# Mutating a helical minibinder against a bacterial MG10 domain protein

The target comes from a Bacteroidota protein containing a bacterial alpha-2-macroglobulin MG10 domain. Its binding site is a surface of beta strands and adjoining loops that mixes aromatic, polar and charged side chains.

Target sequence: MRRQYLNRAGQPIGNTFQQNDLVIVKITLQAPEAAGDIPNVAITDLLPAGLEIENPRIGAIRDITWATDAAQPDYLDLRDDRINLFTTATAAPKSFYYVARAVSKGTFKLGPISADAMYNAEYHSYNGSGVIKVE

Starting 81-residue minibinder: NEARRQIRSLLRFMKRKARYDPSYRELYRRMRRLARRFMRLSRRSGESKRPFRRIHRAMMLVYIEFRELMADERRRRYRRR

The predicted pose of the binder on its target:
């Protein structure tokens, strides 16, 4: 499982953002081929301070047409500081997108994105931690 | 049947956590109650799946809270490294 930050044009931007810019979050989930489909995988992405969720669905942004591979989650739970979603992990990668905005200048701690199968604890993934910077 | 095994496995895992840490106890009880309702509804061969999906969504919300507690536990262990 991977998390990437993209600009409005869909280009990778690393972990440094400009204040008031959109930060598009791409989450890619893939199961090992040998595991088959893994249902009811819960994914949590805790937003760093400095970002706010603007749209849980990238399709709500009129000018963003490049995310044609966007998958629909089976269930989406949006909170002020995080997104939780459920999906089936397949050998073919699935990409989920949500839209944040960089709102406060500073350097903020970034926790790992987490995934685990609700009904099968042996399947889990934790990836990416560090800092983000809003200039 | 597969669903019953999966739900039983989840409940066993949550029960184990609740045995050693009271912060998990209420979540386990809520999940157990929801899982019982979920399995009762799955035995009805009704045409509507709306009540079935509502209960499963409630189970997912409890599971999200359970995951948050586990994440806090992992963070405490990571700092001790």

The binder's helix 3 lies across the target's strands, meeting Tyr75, Phe86 and Asp116, while helix 1 meets the target loop carrying Met118 and Tyr119. All structures and binding outcomes here are computed rather than measured. Each variant mutates the current lead, the best binder so far, and is compared with it.

## Ser9→Asp + Met59→Leu

Ser9, on helix 1, has no steady target contact, and Met59, on helix 3, only grazes the target's Met118 and Tyr119. Incorporating these mutations is predicted to reduce affinity sharply. The variant cannot be placed reliably on the target, and such light original contacts do not explain the loss.

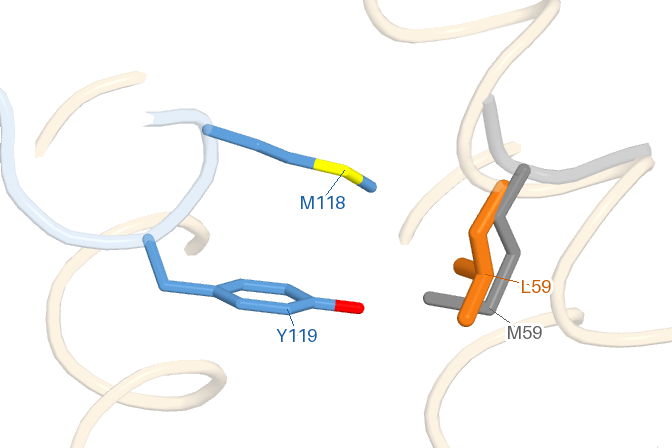
Met59→Leu near the target's Met118 and Tyr119, with the old side chain gray, the new one orange and target residues blue. Dashes in these pictures mark polar contacts in a single prediction; some don't hold up in repeat predictions, and the text doesn't count them.

## Leu10→Val + Phe13→Val

On helix 1, Leu10 rests against the target's Met118 and Tyr119, while Phe13 has no consistent partner. The predicted consequence for complex formation is a loss. No dependable binding mode emerges. Valine is shorter than either residue and less suited to helices, so lost reach or helix stability could be responsible.

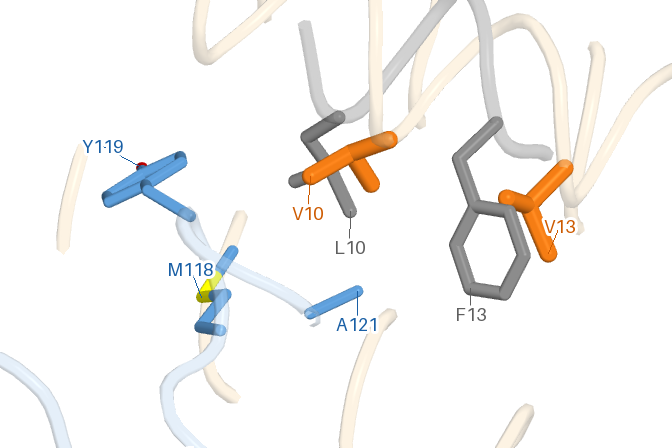
Leu10→Val + Phe13→Val beside the target's Met118, Tyr119 and Ala121.

## Gln6→Pro + Tyr63→Val

Gln6, on helix 1, touches the target's Tyr119. Tyr63, on helix 3, sits against the target's Ala42, Phe86, Asp116 and Met118 and hydrogen-bonds to Asp116. The computed effect on binding is strongly detrimental, and the bound arrangement becomes uncertain. Proline may disrupt helix 1, and valine probably cannot fill the aromatic ring's space.

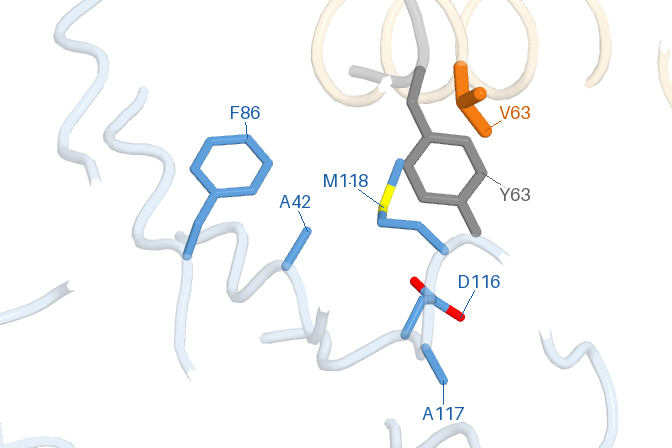
Tyr63→Val among the target's Ala42, Phe86, Asp116 and Met118.

## Ile7→Val + Ile64→Leu

Ile7, on helix 1, leans on the target's Tyr119; Ile64, on helix 3, meets the target's Asp77, Asn84 and Phe86. With this variant, binding is expected to increase, and it becomes the current lead. Val7 only brushes Tyr119, while Leu64 keeps the same partners. Leucine's different branching may fit the strands better, though neither mutation is tested alone.

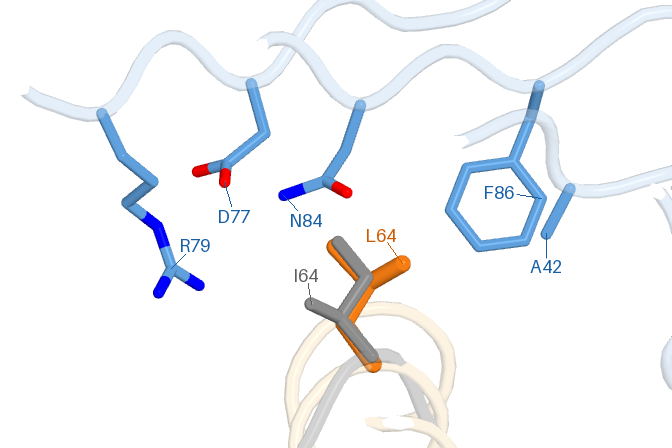
Ile64→Leu against the target's Asp77, Asn84 and Phe86.

## Tyr63→Ile + Glu68→Leu

Tyr63 occupies the patch around the target's Phe86 and Asp116, and Glu68, farther along helix 3, forms salt bridges with the target's Arg79 and Arg82. Incorporating this pair is predicted to reduce affinity greatly. The new contacts are uncertain, but aliphatic side chains reproduce neither a broad ring nor a charge pair, and either loss could matter.

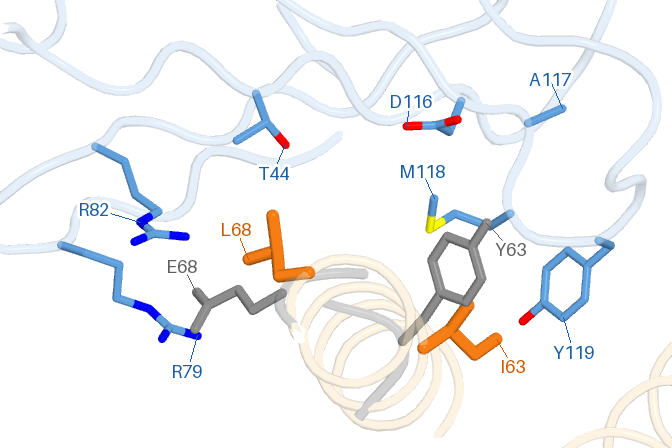
Tyr63→Ile + Glu68→Leu with the target's Arg79, Arg82, Asp116 and Met118.

## Leu10→Tyr + Arg67→Leu

Leu10 contacts the target's Met118 and Tyr119. Arg67, on helix 3, hydrogen-bonds to the target's Thr44, Ser114 and Ala42 backbone and forms a salt bridge with its Asp116. For complex formation, the modelled consequence is a large loss, with no convincing placement. Tyrosine may crowd the loop, but its effect cannot be separated from that of replacing arginine.

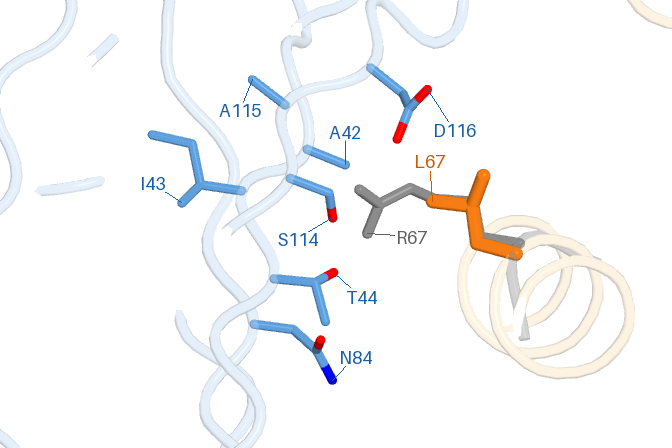
Arg67→Leu near the target's Ala42, Thr44, Ser114 and Asp116.

## Leu64→Ile + Glu68→His

Leu64, which lies against the target's Asp77, Asn84 and Phe86, reverts to isoleucine, and histidine replaces the glutamate paired with the target's Arg79 and Arg82. The predicted effect on binding is detrimental. Ile64 keeps the same neighbors, His68 hydrogen-bonds to Arg82, and the binder's Glu65 picks up Arg79. The loss fits a preference for leucine at 64, although histidine could contribute.

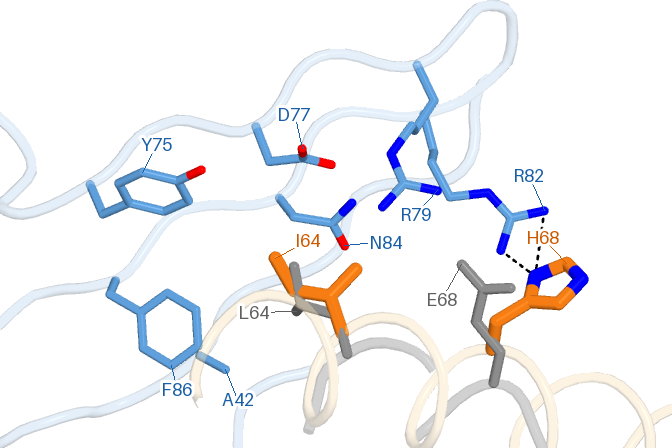
Leu64→Ile + Glu68→His with the target's Asp77, Arg79, Arg82, Asn84 and Phe86.

## Met60→Tyr + Arg67→Val

Met60, on helix 3, lies against the target's Tyr75 and Phe86, while Arg67 holds its polar network around the target's Asp116. Once both are replaced, binding is expected to increase greatly. This becomes the current lead, retaining Val7 and Leu64.

Tyr60 keeps methionine's partners, reaches the target's Met118 and hydrogen-bonds to its Asn40. Val67 simply touches Asp116, to which the binder's Tyr63 no longer hydrogen-bonds. The binder's Ser9, Phe13 and Met59 now engage the target's Tyr119 backbone, Ala121 and Met118, respectively. Broader packing plausibly outweighs the lost polar bonds, whose formation requires shedding water, but the credit belongs to the pair.

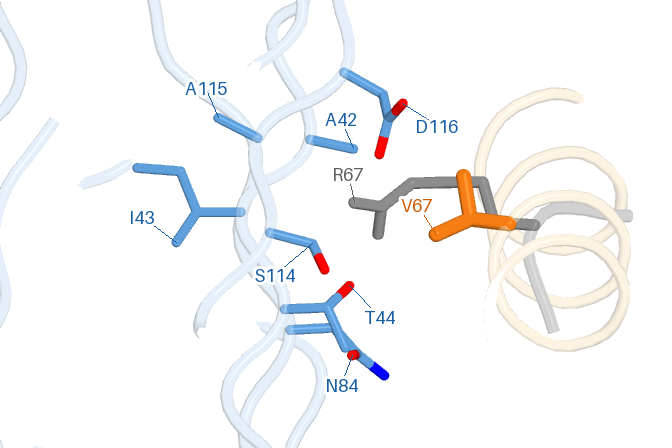
Arg67→Val near the target's Ala42, Thr44, Ser114 and Asp116.

## Ser42→Asp + Leu61→Pro

Ser42, on helix 2, makes no lasting target contact; Leu61, on helix 3, rests on the target's Tyr75. Incorporating these mutations is predicted to weaken binding severely. Asp42 stays out of contact, Pro61 hardly reaches Tyr75, and the binder's Ser9 loses its hydrogen bond. Proline lacks a backbone amide hydrogen and probably distorts the main binding helix.

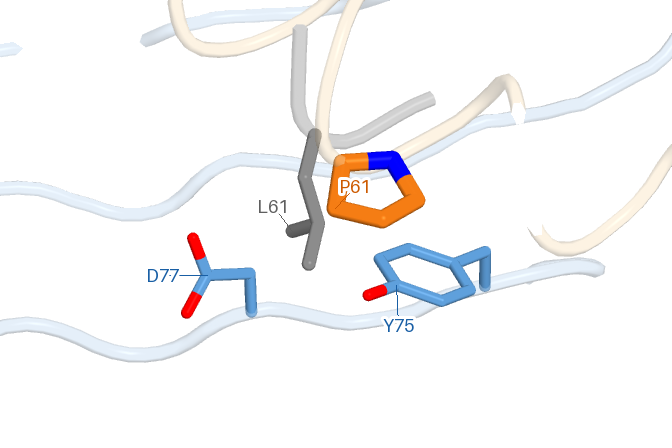
Leu61→Pro beside the target's Tyr75 and Asp77.

## Leu64→Ala + Ala71→Ile

Leu64 covers the target's Asp77, Asn84 and Phe86, whereas Ala71, two turns along, has no steady partner. The computed consequence is a large loss of binding. Ala64 retains only Asn84, while Ile71 reaches the target's Thr44, Leu46 and Ser114. The added contacts may fail to offset a gap at 64, or isoleucine may itself fit poorly.

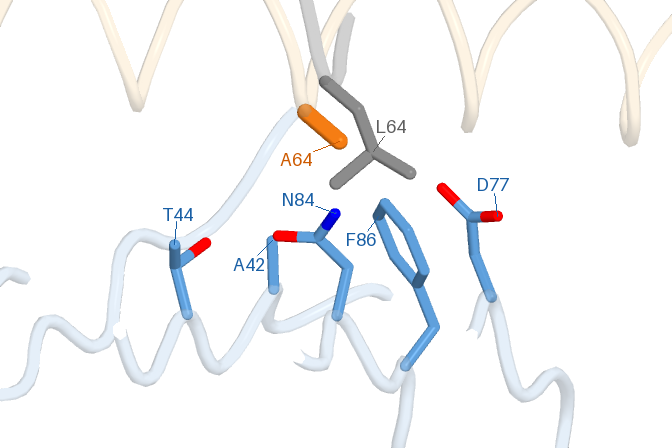
Leu64→Ala facing the target's Asp77, Asn84 and Phe86.

## Phe13→Arg + Met70→Lys

Phe13 touches the target's Ala121, and Met70, on helix 3, skims the target's Asp116. The predicted effect on binding is strongly unfavorable. Arg13 keeps Ala121 and hydrogen-bonds to the target's Met118 backbone, but Lys70 finds no partner. The binder also loses its Ser9 hydrogen bond and Val67 contact, suggesting that the new charges shift how it sits.

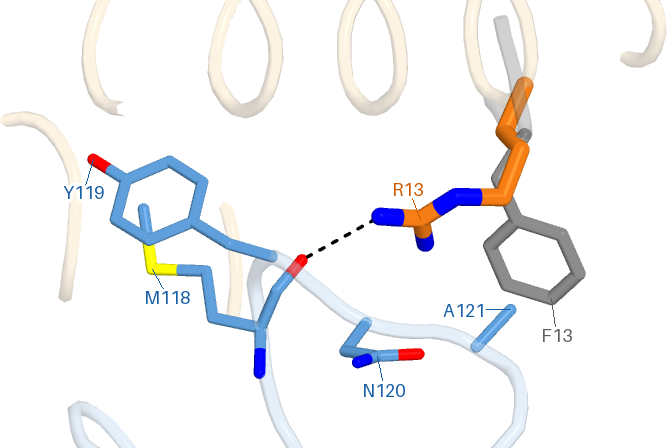
Phe13→Arg beside the target loop from Met118 to Ala121.

## Lys15→Arg + Arg74→His

Lys15, on helix 1, has no regular target contact; Arg74, late in helix 3, lies against the target's Tyr126. With this variant, binding is expected to decrease relative to the current lead. Arg15 remains unengaged and His74 still meets Tyr126, so the contacts offer no clear explanation.

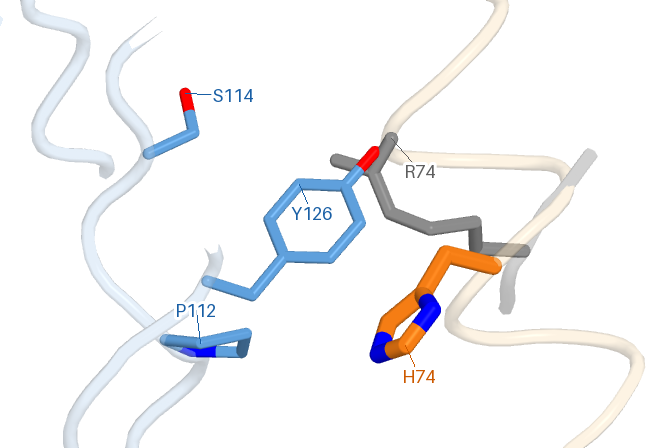
Arg74→His near the target's Pro112, Ser114 and Tyr126.

## Leu10→Glu + Arg74→Phe

Leu10 sits against the target's Met118 and Tyr119, and Arg74 against its Tyr126. Incorporating both mutations is predicted to cut affinity steeply, leaving no trustworthy bound structure. Burying glutamate's charge against nonpolar loop surfaces is a likely cost, though phenylalanine may add to it.

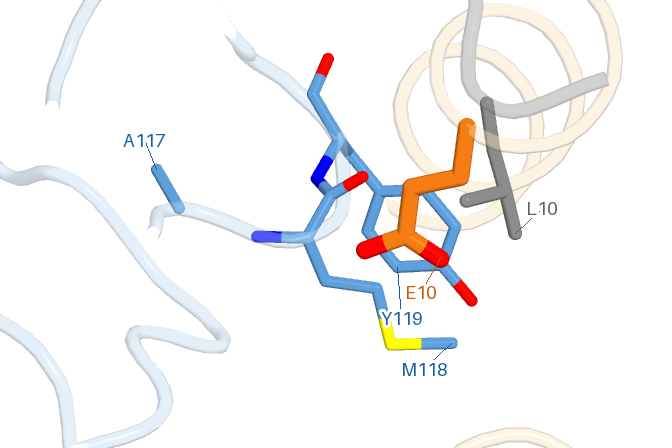
Leu10→Glu, laid onto the current lead's pose, near the target's Ala117, Met118 and Tyr119.

## Met59→Arg + Val67→Tyr

Met59 contacts the target's Met118, and Val67 its Asp116. The modelled consequence for complex formation is a heavy loss. The binder's position is unresolved, so explanations are tentative: arginine brings charge to a nonpolar contact, and tyrosine may be too bulky for valine's place.

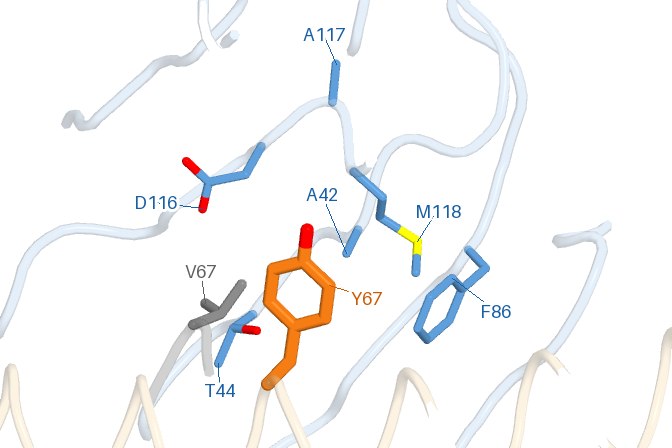
Val67→Tyr among the target's Ala42, Thr44, Phe86 and Asp116.

## Gln6→Glu + Glu68→His

Gln6 touches the target's Tyr119, and in the current lead Glu68 forms a salt bridge with the target's Arg82. The predicted effect on binding is about neutral, and the lead stays unchanged. Glu6 keeps Tyr119, while His68 meets Arg82 and hydrogen-bonds to the target's Asn84. These contacts, with a new salt bridge from the binder's Glu65 to the target's Arg79, may compensate for the lost charge pair.

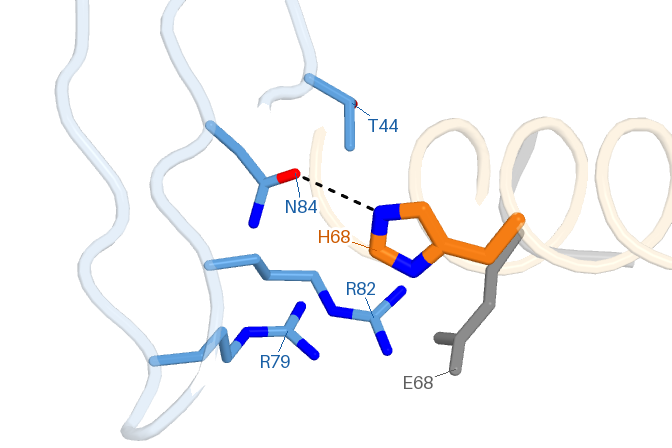
Glu68→His near the target's Arg79, Arg82 and Asn84.

## Gln6→Glu + Arg74→Trp

Gln6 and Arg74 rest on the target's Tyr119 and Tyr126, respectively. Once these mutations are made, binding is expected to decrease. Glu6 holds its contact, but Trp74 leaves Tyr126 for the target's Pro112. Since Glu6 also appears in the preceding neutral variant, tryptophan is the likelier cause.

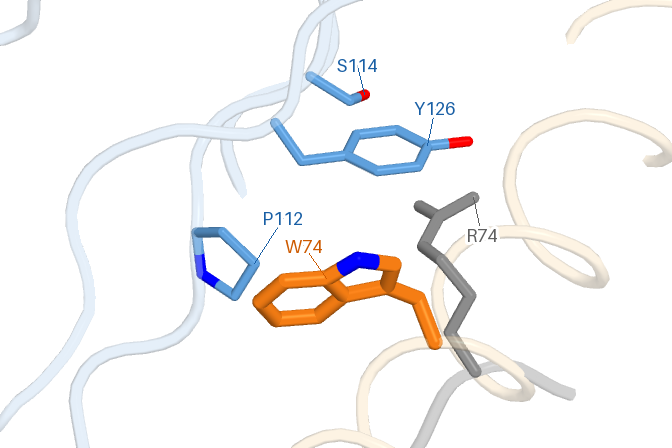
Arg74→Trp with the target's Pro112, Ser114 and Tyr126.

## Arg57→Lys + Glu68→Val

Arg57, on helix 3, lies against the target's Tyr75, and Glu68 pairs with its Arg82. Incorporating these changes is predicted to reduce affinity. Both new residues keep those neighbors, but Val68 can form neither a salt bridge nor a side-chain hydrogen bond, which may explain the decline. Lysine may also cover the ring less well.

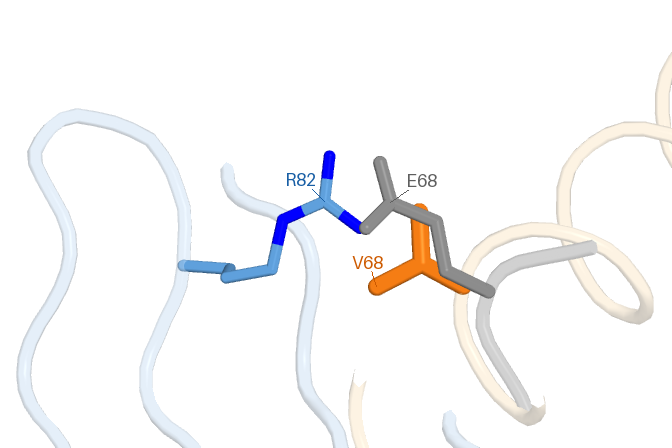
Glu68→Val beside the target's Arg82.

## Ser9→Ala + Tyr60→Arg

Ser9 hydrogen-bonds to the target's Tyr119 backbone, while Tyr60 spans the target's Asn40, Tyr75, Phe86 and Met118. The predicted consequence for binding is a loss. Ala9 only grazes Tyr119. Arg60 keeps Phe86 and the Asn40 hydrogen bond but gives up Tyr75 and Met118, and the binder's Met59 also leaves Met118. Thinner packing and the missing serine hydroxyl could both contribute.

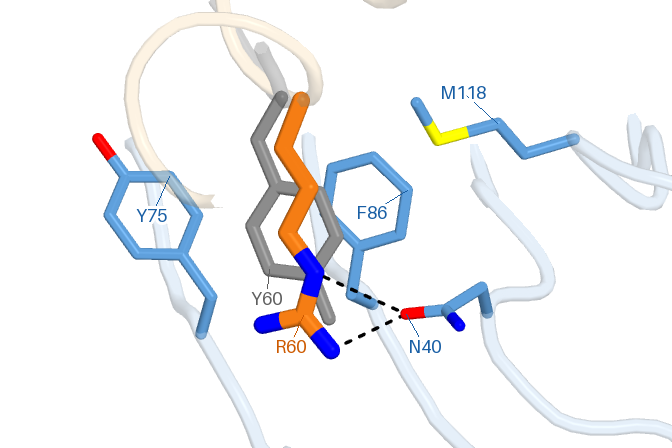
Tyr60→Arg among the target's Asn40, Tyr75, Phe86 and Met118.

## What this target wants from a binder

The best design carries Ile7→Val + Met60→Tyr + Ile64→Leu + Arg67→Val. It is predicted to bind far better than the starting design, with a confidently modelled interface.

Final sequence: NEARRQVRSLLRFMKRKARYDPSYRELYRRMRRLARRFMRLSRRSGESKRPFRRIHRAMYLVYLEFVELMADERRRRYRRR

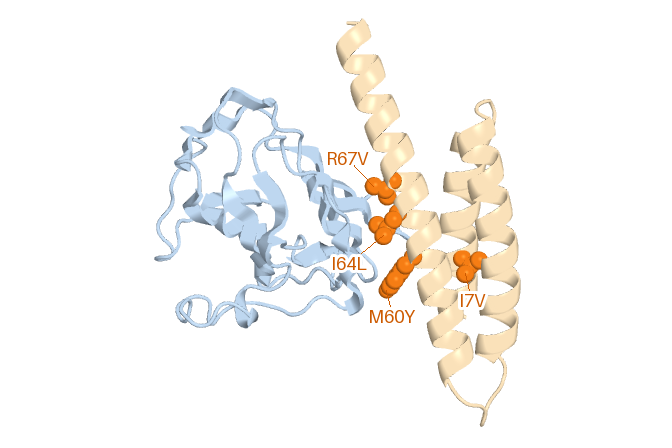
The final complex, with the target pale blue, the binder pale orange and side chains that differ from the start as orange spheres.

The predictions favor a helix that covers the target's Phe86 and its neighbors with tyrosines at binder positions 60 and 63 and leucine at 64. Alongside Tyr60, a compact valine serves at 67, so arginine's polar network is dispensable in that setting. The target's Met118 to Ala121 loop is best met by the binder's nonpolar Leu10, Phe13 and Met59, with Ser9 bonding to the loop backbone.

At the edges, the favored binder keeps Arg57 and Leu61 on the target's Tyr75, Arg74 on its Tyr126, and a polar residue at 68 near its Arg82. The binder's His56 hydrogen-bonds to the target's Tyr119 but is never varied.

The predictions disfavor proline in the contacting helices, smaller side chains at 63 or 64, new charges at 10, 13 or 59, and a bulky ring at 67. Because all mutations come in pairs, these preferences for individual positions remain inferences.